Biochemist: The target is a glutaredoxin domain-containing protein from Pentapetalae: MDLITSMVAERPVVIFSKSTCCLSHSMTTLIRSFGANPTIYELDEMTNGQPIESALLQMGCQPSVPAVFIGQKFIGGSKRVMSLHLRNELVPLLINARAIWI

The starting binder is a nanobody: QVQLQESGGGLVQAGGSLRLSCTVSGRTINDDSVGWFRQAAGKGREFVAAMRVRYGRTYHTDSVKGRFTISKDSAKNTMYLQMNSLKPEDTAVYYCAHRESSSETRKTQEGVNWGQGTQVTVSS

How does it sit?

Structural biologist: All structures and binding outcomes here are computed, not measured. Numbering is sequential along each chain, without an antibody scheme.

The nanobody's framework lies against a target helix. Binder Phe37, Phe47 and Tyr59 together cover target Val91, Pro92 and Ile95, while binder Lys65 forms a salt bridge with target Glu89. At the target's tail, Trp101 meets binder Gln109 and Trp114, and Ile102 nestles among binder Ser33, Phe37, Phe47, Ala50 and Arg99.

Biochemist: Each step changes the best design so far, the incumbent. What does Y59E do to affinity?

Structural biologist: It reduces predicted affinity. Framework Tyr59 rests against target Asn88, Val91 and Pro92, whereas glutamate yields no reliable pose. A charge probably suits this largely nonpolar patch less than a ring does.

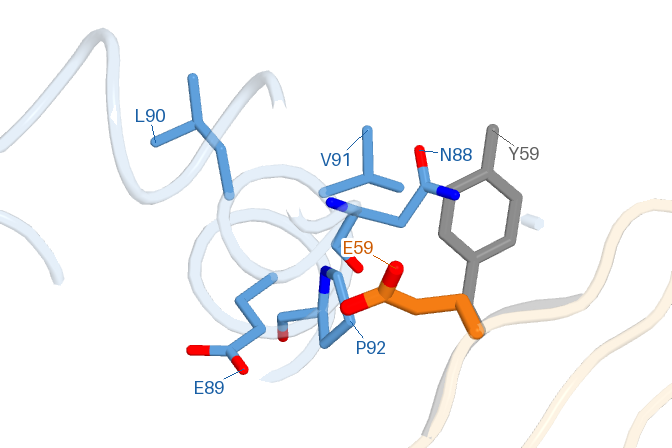
Y59E is overlaid on the earlier pose near target Asn88, Val91 and Pro92, with the old side chain gray, the new orange and target residues blue. Only one of the repeated predictions is pictured each time, with dashes for its possible hydrogen bonds; the discussion ignores those that don't recur across predictions.

Biochemist: Does Y59K reduce affinity?

Structural biologist: Yes, modelled affinity decreases, so Tyr59 stays. Lysine also leaves the pose uncertain. With both charges faring worse, the likely problem is losing the ring against the target helix.

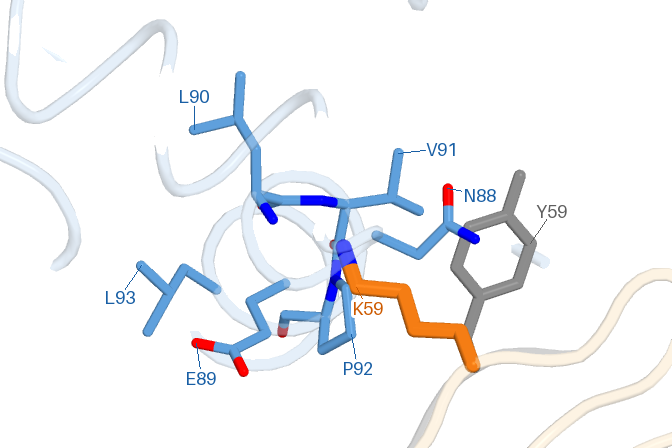
Y59K is overlaid on the earlier pose beside target Asn88 through Leu93.

Biochemist: Is binding gained or reduced with K107G?

Structural biologist: Gained, in the prediction, making this the incumbent. Lys107, in the binder's CDR3 loop, leaned on target Gly35; glycine instead makes a backbone-to-backbone hydrogen bond with it. The pose shifts, with binder Phe47 and Ala50 reaching target Trp101 as binder Phe37 and Phe47 leave target Ile102. Removing the long, charged side chain may let the loop settle better.

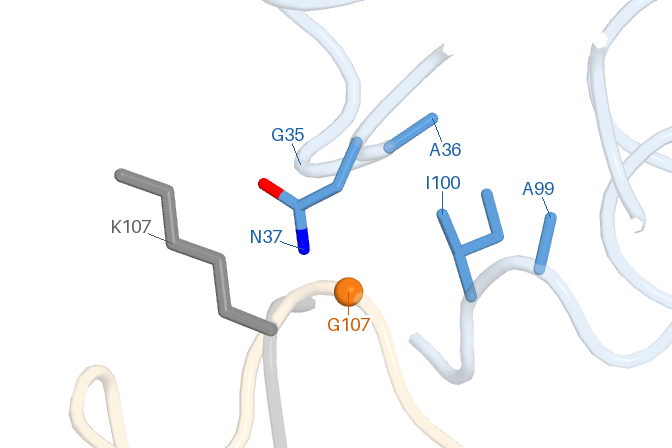
K107G is shown with target Gly35, Asn37 and Ile100.

Biochemist: How would you categorise S33A: affinity-enhancing, reducing or neutral?

Structural biologist: Affinity-reducing, as computed. In the incumbent, Ser33 of the binder's CDR1 touches target Trp101 and Ile102 and hydrogen-bonds to the latter's backbone. Alanine keeps only the Ile102 packing, and the pose shifts. The hydroxyl probably helps position the target's tail.

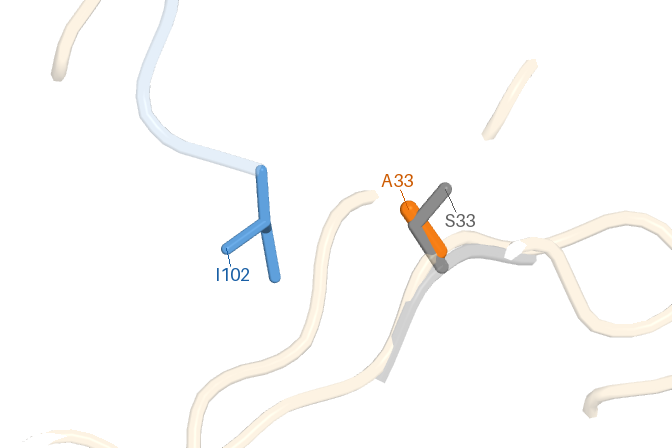
S33A is shown beside target Ile102, with the old binder overlaid on the new pose.

Biochemist: What does N30S do to affinity?

Structural biologist: It leaves predicted affinity about the same and is not kept. Neither side chain at this CDR1 position contacts the target consistently. A backbone hydrogen bond appears between binder Arg106 and target Trp101, without evident benefit.

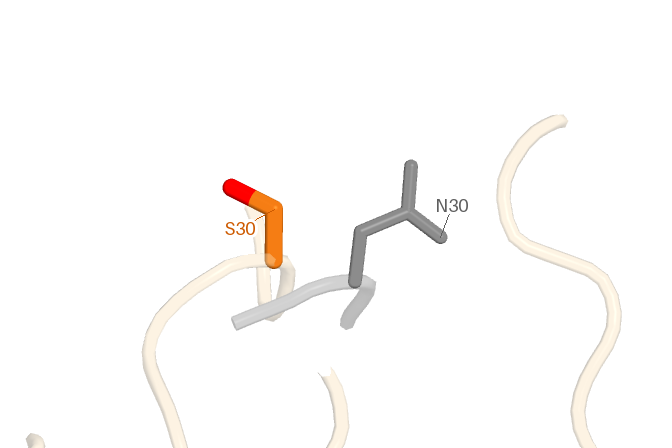
N30S is shown with no target residue near enough to draw.

Biochemist: Does A97M reduce affinity?

Structural biologist: Yes, predicted affinity falls sharply. Binder Ala97, at the base of CDR3, lies against target Trp101, and methionine gives no trustworthy pose. There may be too little room for it.

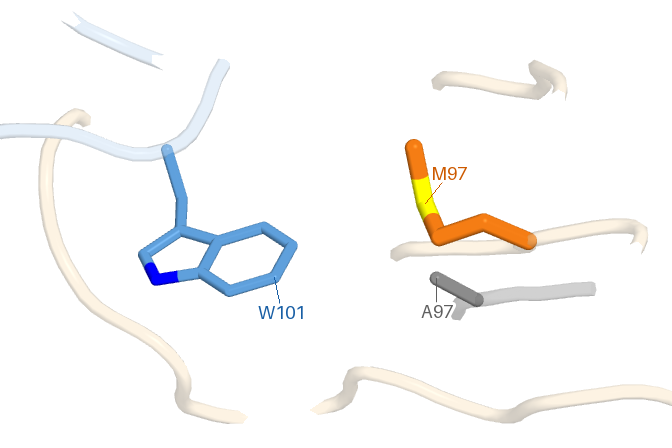
A97M is shown beside target Trp101.

Biochemist: Is binding gained or reduced with G107F?

Structural biologist: Greatly reduced, in the model. Binder Gly107 hydrogen-bonds to target Gly35, but with phenylalanine the complex cannot be placed confidently. A rigid, bulky ring plausibly crowds this close approach.

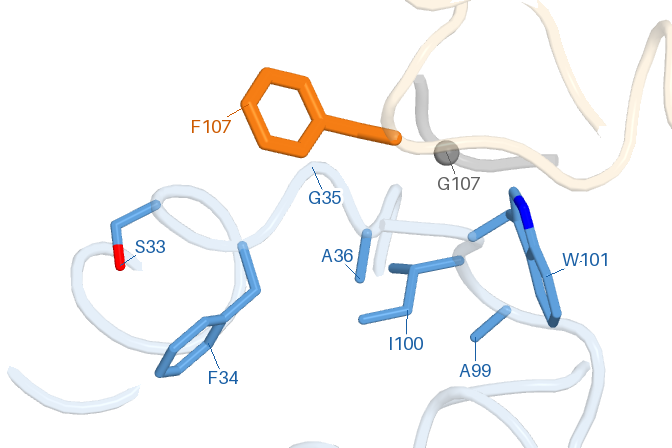
G107F is shown with target Phe34, Gly35, Ile100 and Trp101.

Biochemist: Categorise G107Q: enhancing, reducing or neutral.

Structural biologist: About neutral for predicted affinity, so glycine stays. Glutamine also hydrogen-bonds to the backbone of target Gly35 and touches target Asn37. The pose shifts, trading contacts elsewhere. This position seems able to accommodate a flexible, uncharged side chain.

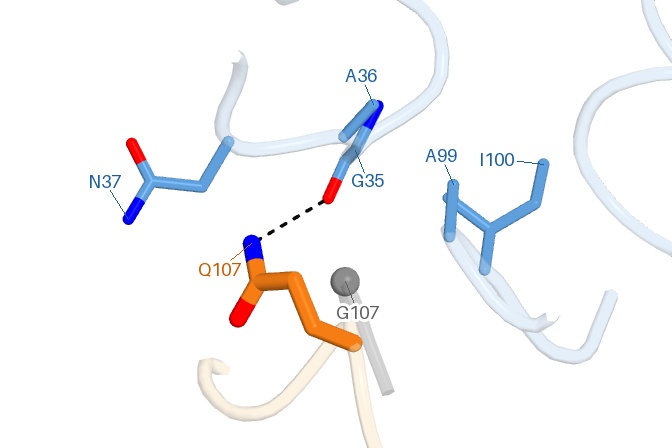
G107Q is shown with target Gly35, Ala36 and Asn37.

Biochemist: What does R52G do to affinity?

Structural biologist: It lowers computed affinity substantially. Arg52, in the binder's CDR2, lies against target Ile102 and hydrogen-bonds to its backbone; glycine makes no lasting contact. Ile102 ends the chain shown, so arginine may also complement its terminal negative charge.

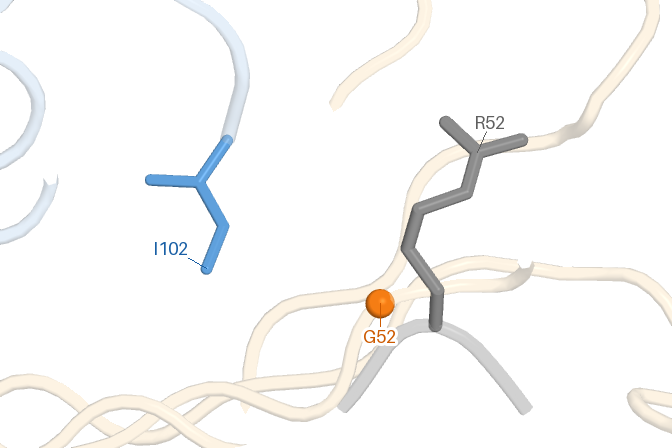
R52G is shown beside target Ile102.

Biochemist: Does G35S, at the binder's own Gly35, reduce affinity?

Structural biologist: Yes, expected affinity drops steeply. This CDR1 glycine only grazes target Trp101, yet serine leaves no dependable pose. The absence of a side chain may make room for that ring, or preserve the binder's local shape.

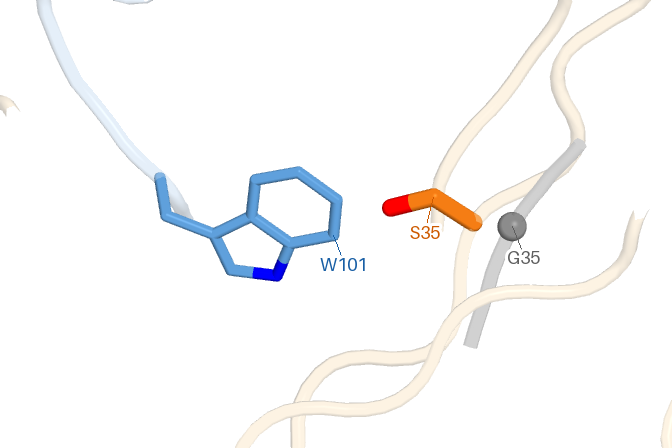
G35S is shown beside target Trp101.

Biochemist: Is binding gained or reduced with V112L?

Structural biologist: Gained, as modelled, and the incumbent becomes K107G+V112L. Both side chains at this CDR3 position touch target Trp101, but leucine's extra reach may fit it better. Binder Ser33 switches its hydrogen bond from target Ile102 to Trp101, while that tryptophan loses its packing with binder Ala97 and its backbone bond with binder Thr108.

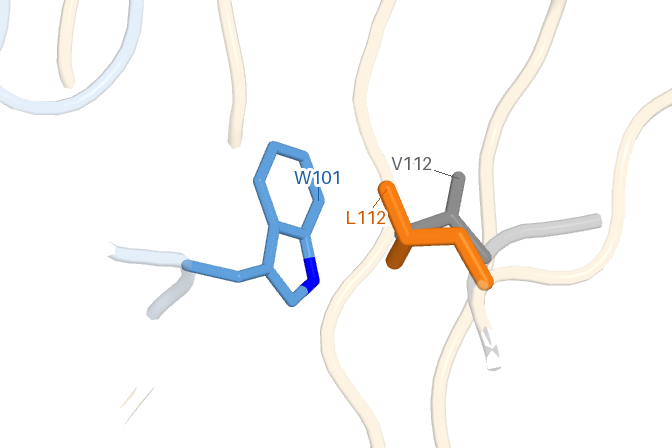
V112L is shown beside target Trp101.

Biochemist: Which category fits R99K?

Structural biologist: Affinity-enhancing, by prediction, so it joins the incumbent. Binder Arg99 in CDR3 now rests against target Trp101, and lysine does likewise. The contacts do not explain the gain.

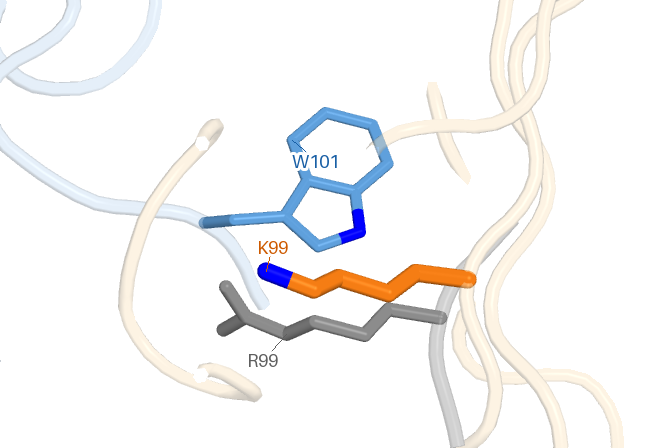
R99K is shown beside target Trp101.

Biochemist: What does K99V do to affinity?

Structural biologist: It cuts predicted affinity sharply. Valine touches target Ile102 instead of Trp101. Binder Ser33 and Gly107 lose hydrogen bonds to Trp101, and binder Gln109 loses one to target Ile100. A short, branched side chain probably cannot support the ring as lysine's long hydrocarbon stem does.

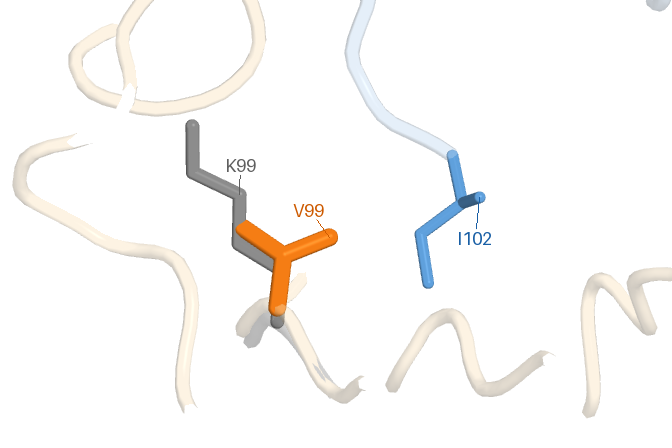
K99V is shown beside target Ile102, with the old binder overlaid on the new pose.

Biochemist: Does L112Q reduce affinity?

Structural biologist: Yes, modelled affinity decreases greatly. Glutamine still touches target Trp101, but binder Ser33's hydrogen bond returns to the backbone of target Ile102. A polar amide seems a poor substitute for leucine's nonpolar surface.

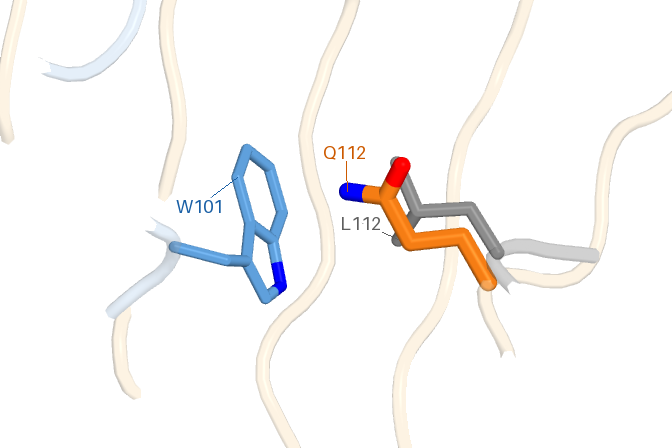
L112Q is shown beside target Trp101.

Biochemist: Is binding gained or reduced with G35K?

Structural biologist: Much reduced, in the prediction. Binder Gly35 just brushes target Trp101, and lysine gives no convincing pose. Since even serine fares poorly here, there may be no room for any side chain.

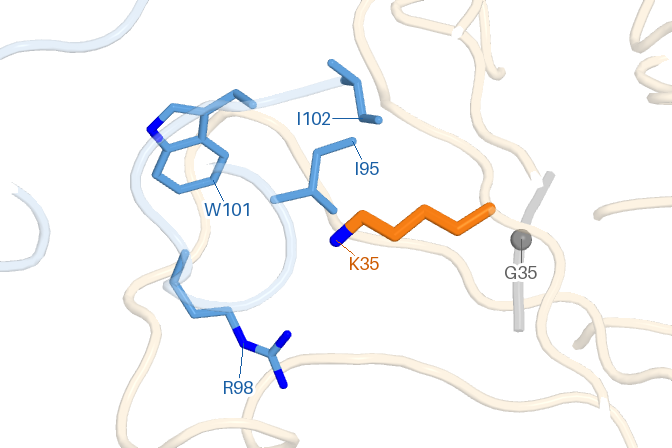
G35K is shown with target Ile95, Arg98, Trp101 and Ile102.

Biochemist: Categorise L112F: enhancing, reducing or neutral.

Structural biologist: Strongly affinity-reducing, as computed. Phenylalanine keeps leucine's contact with target Trp101, and binder Phe47 gains one, so contacts alone do not explain it. Since leucine also beats valine and glutamine, shape probably matters alongside hydrophobicity.

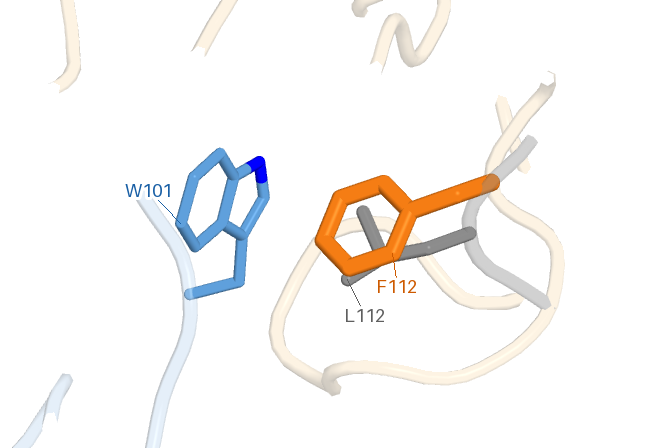
L112F is shown beside target Trp101.

Biochemist: What does T108Y do to affinity?

Structural biologist: It reduces predicted affinity, so threonine stays. Binder Thr108 in CDR3 only skims target Trp101, and tyrosine makes glancing contact with target Asn37 and Trp101. These light contacts do not account for the loss.

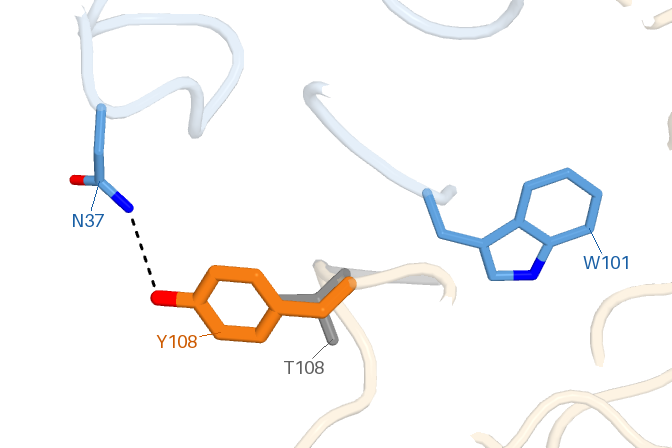
T108Y is shown with target Asn37 and Trp101.

Biochemist: Which design is best overall?

Structural biologist: The one carrying R99K+K107G+V112L: QVQLQESGGGLVQAGGSLRLSCTVSGRTINDDSVGWFRQAAGKGREFVAAMRVRYGRTYHTDSVKGRFTISKDSAKNTMYLQMNSLKPEDTAVYYCAHKESSSETRGTQEGLNWGQGTQVTVSS

Its predicted binding is far better than the starting design's, though confidence in the modelled interface is only moderate. Target Trp101 is surrounded by binder Ser33, Phe37, Ala50, Lys99, Gln109 and Leu112, and shares a backbone hydrogen bond with binder Gly107.

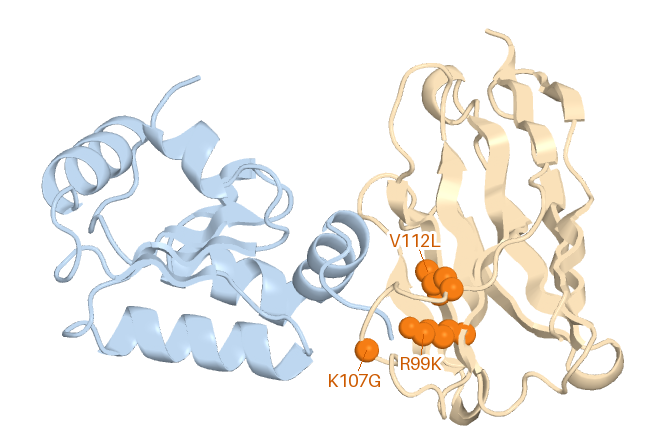
The final complex is shown with the target pale blue, the binder pale orange and the changed side chains of R99K+K107G+V112L as orange spheres.

Biochemist: So what does this target want from a binder?

Structural biologist: The predictions favor a snug pocket for its Trp101 and Ile102. On the binder, that means serine's hydroxyl at 33, arginine at 52, lysine at 99 and leucine at 112, with glycine at 35 and alanine at 97 apparently leaving room. Glycine or glutamine suits 107. Binder Phe47 and Tyr59 cover the target helix and binder Lys65 pairs with target Glu89, though of these binder residues only Tyr59 is tested.

They disfavor added bulk at binder 35 or 97, a charge at 59, lysine at 107, aromatic rings at 107, 108 or 112, a polar amide at 112, and trimming 33, 52 or 99 to alanine, glycine or valine respectively.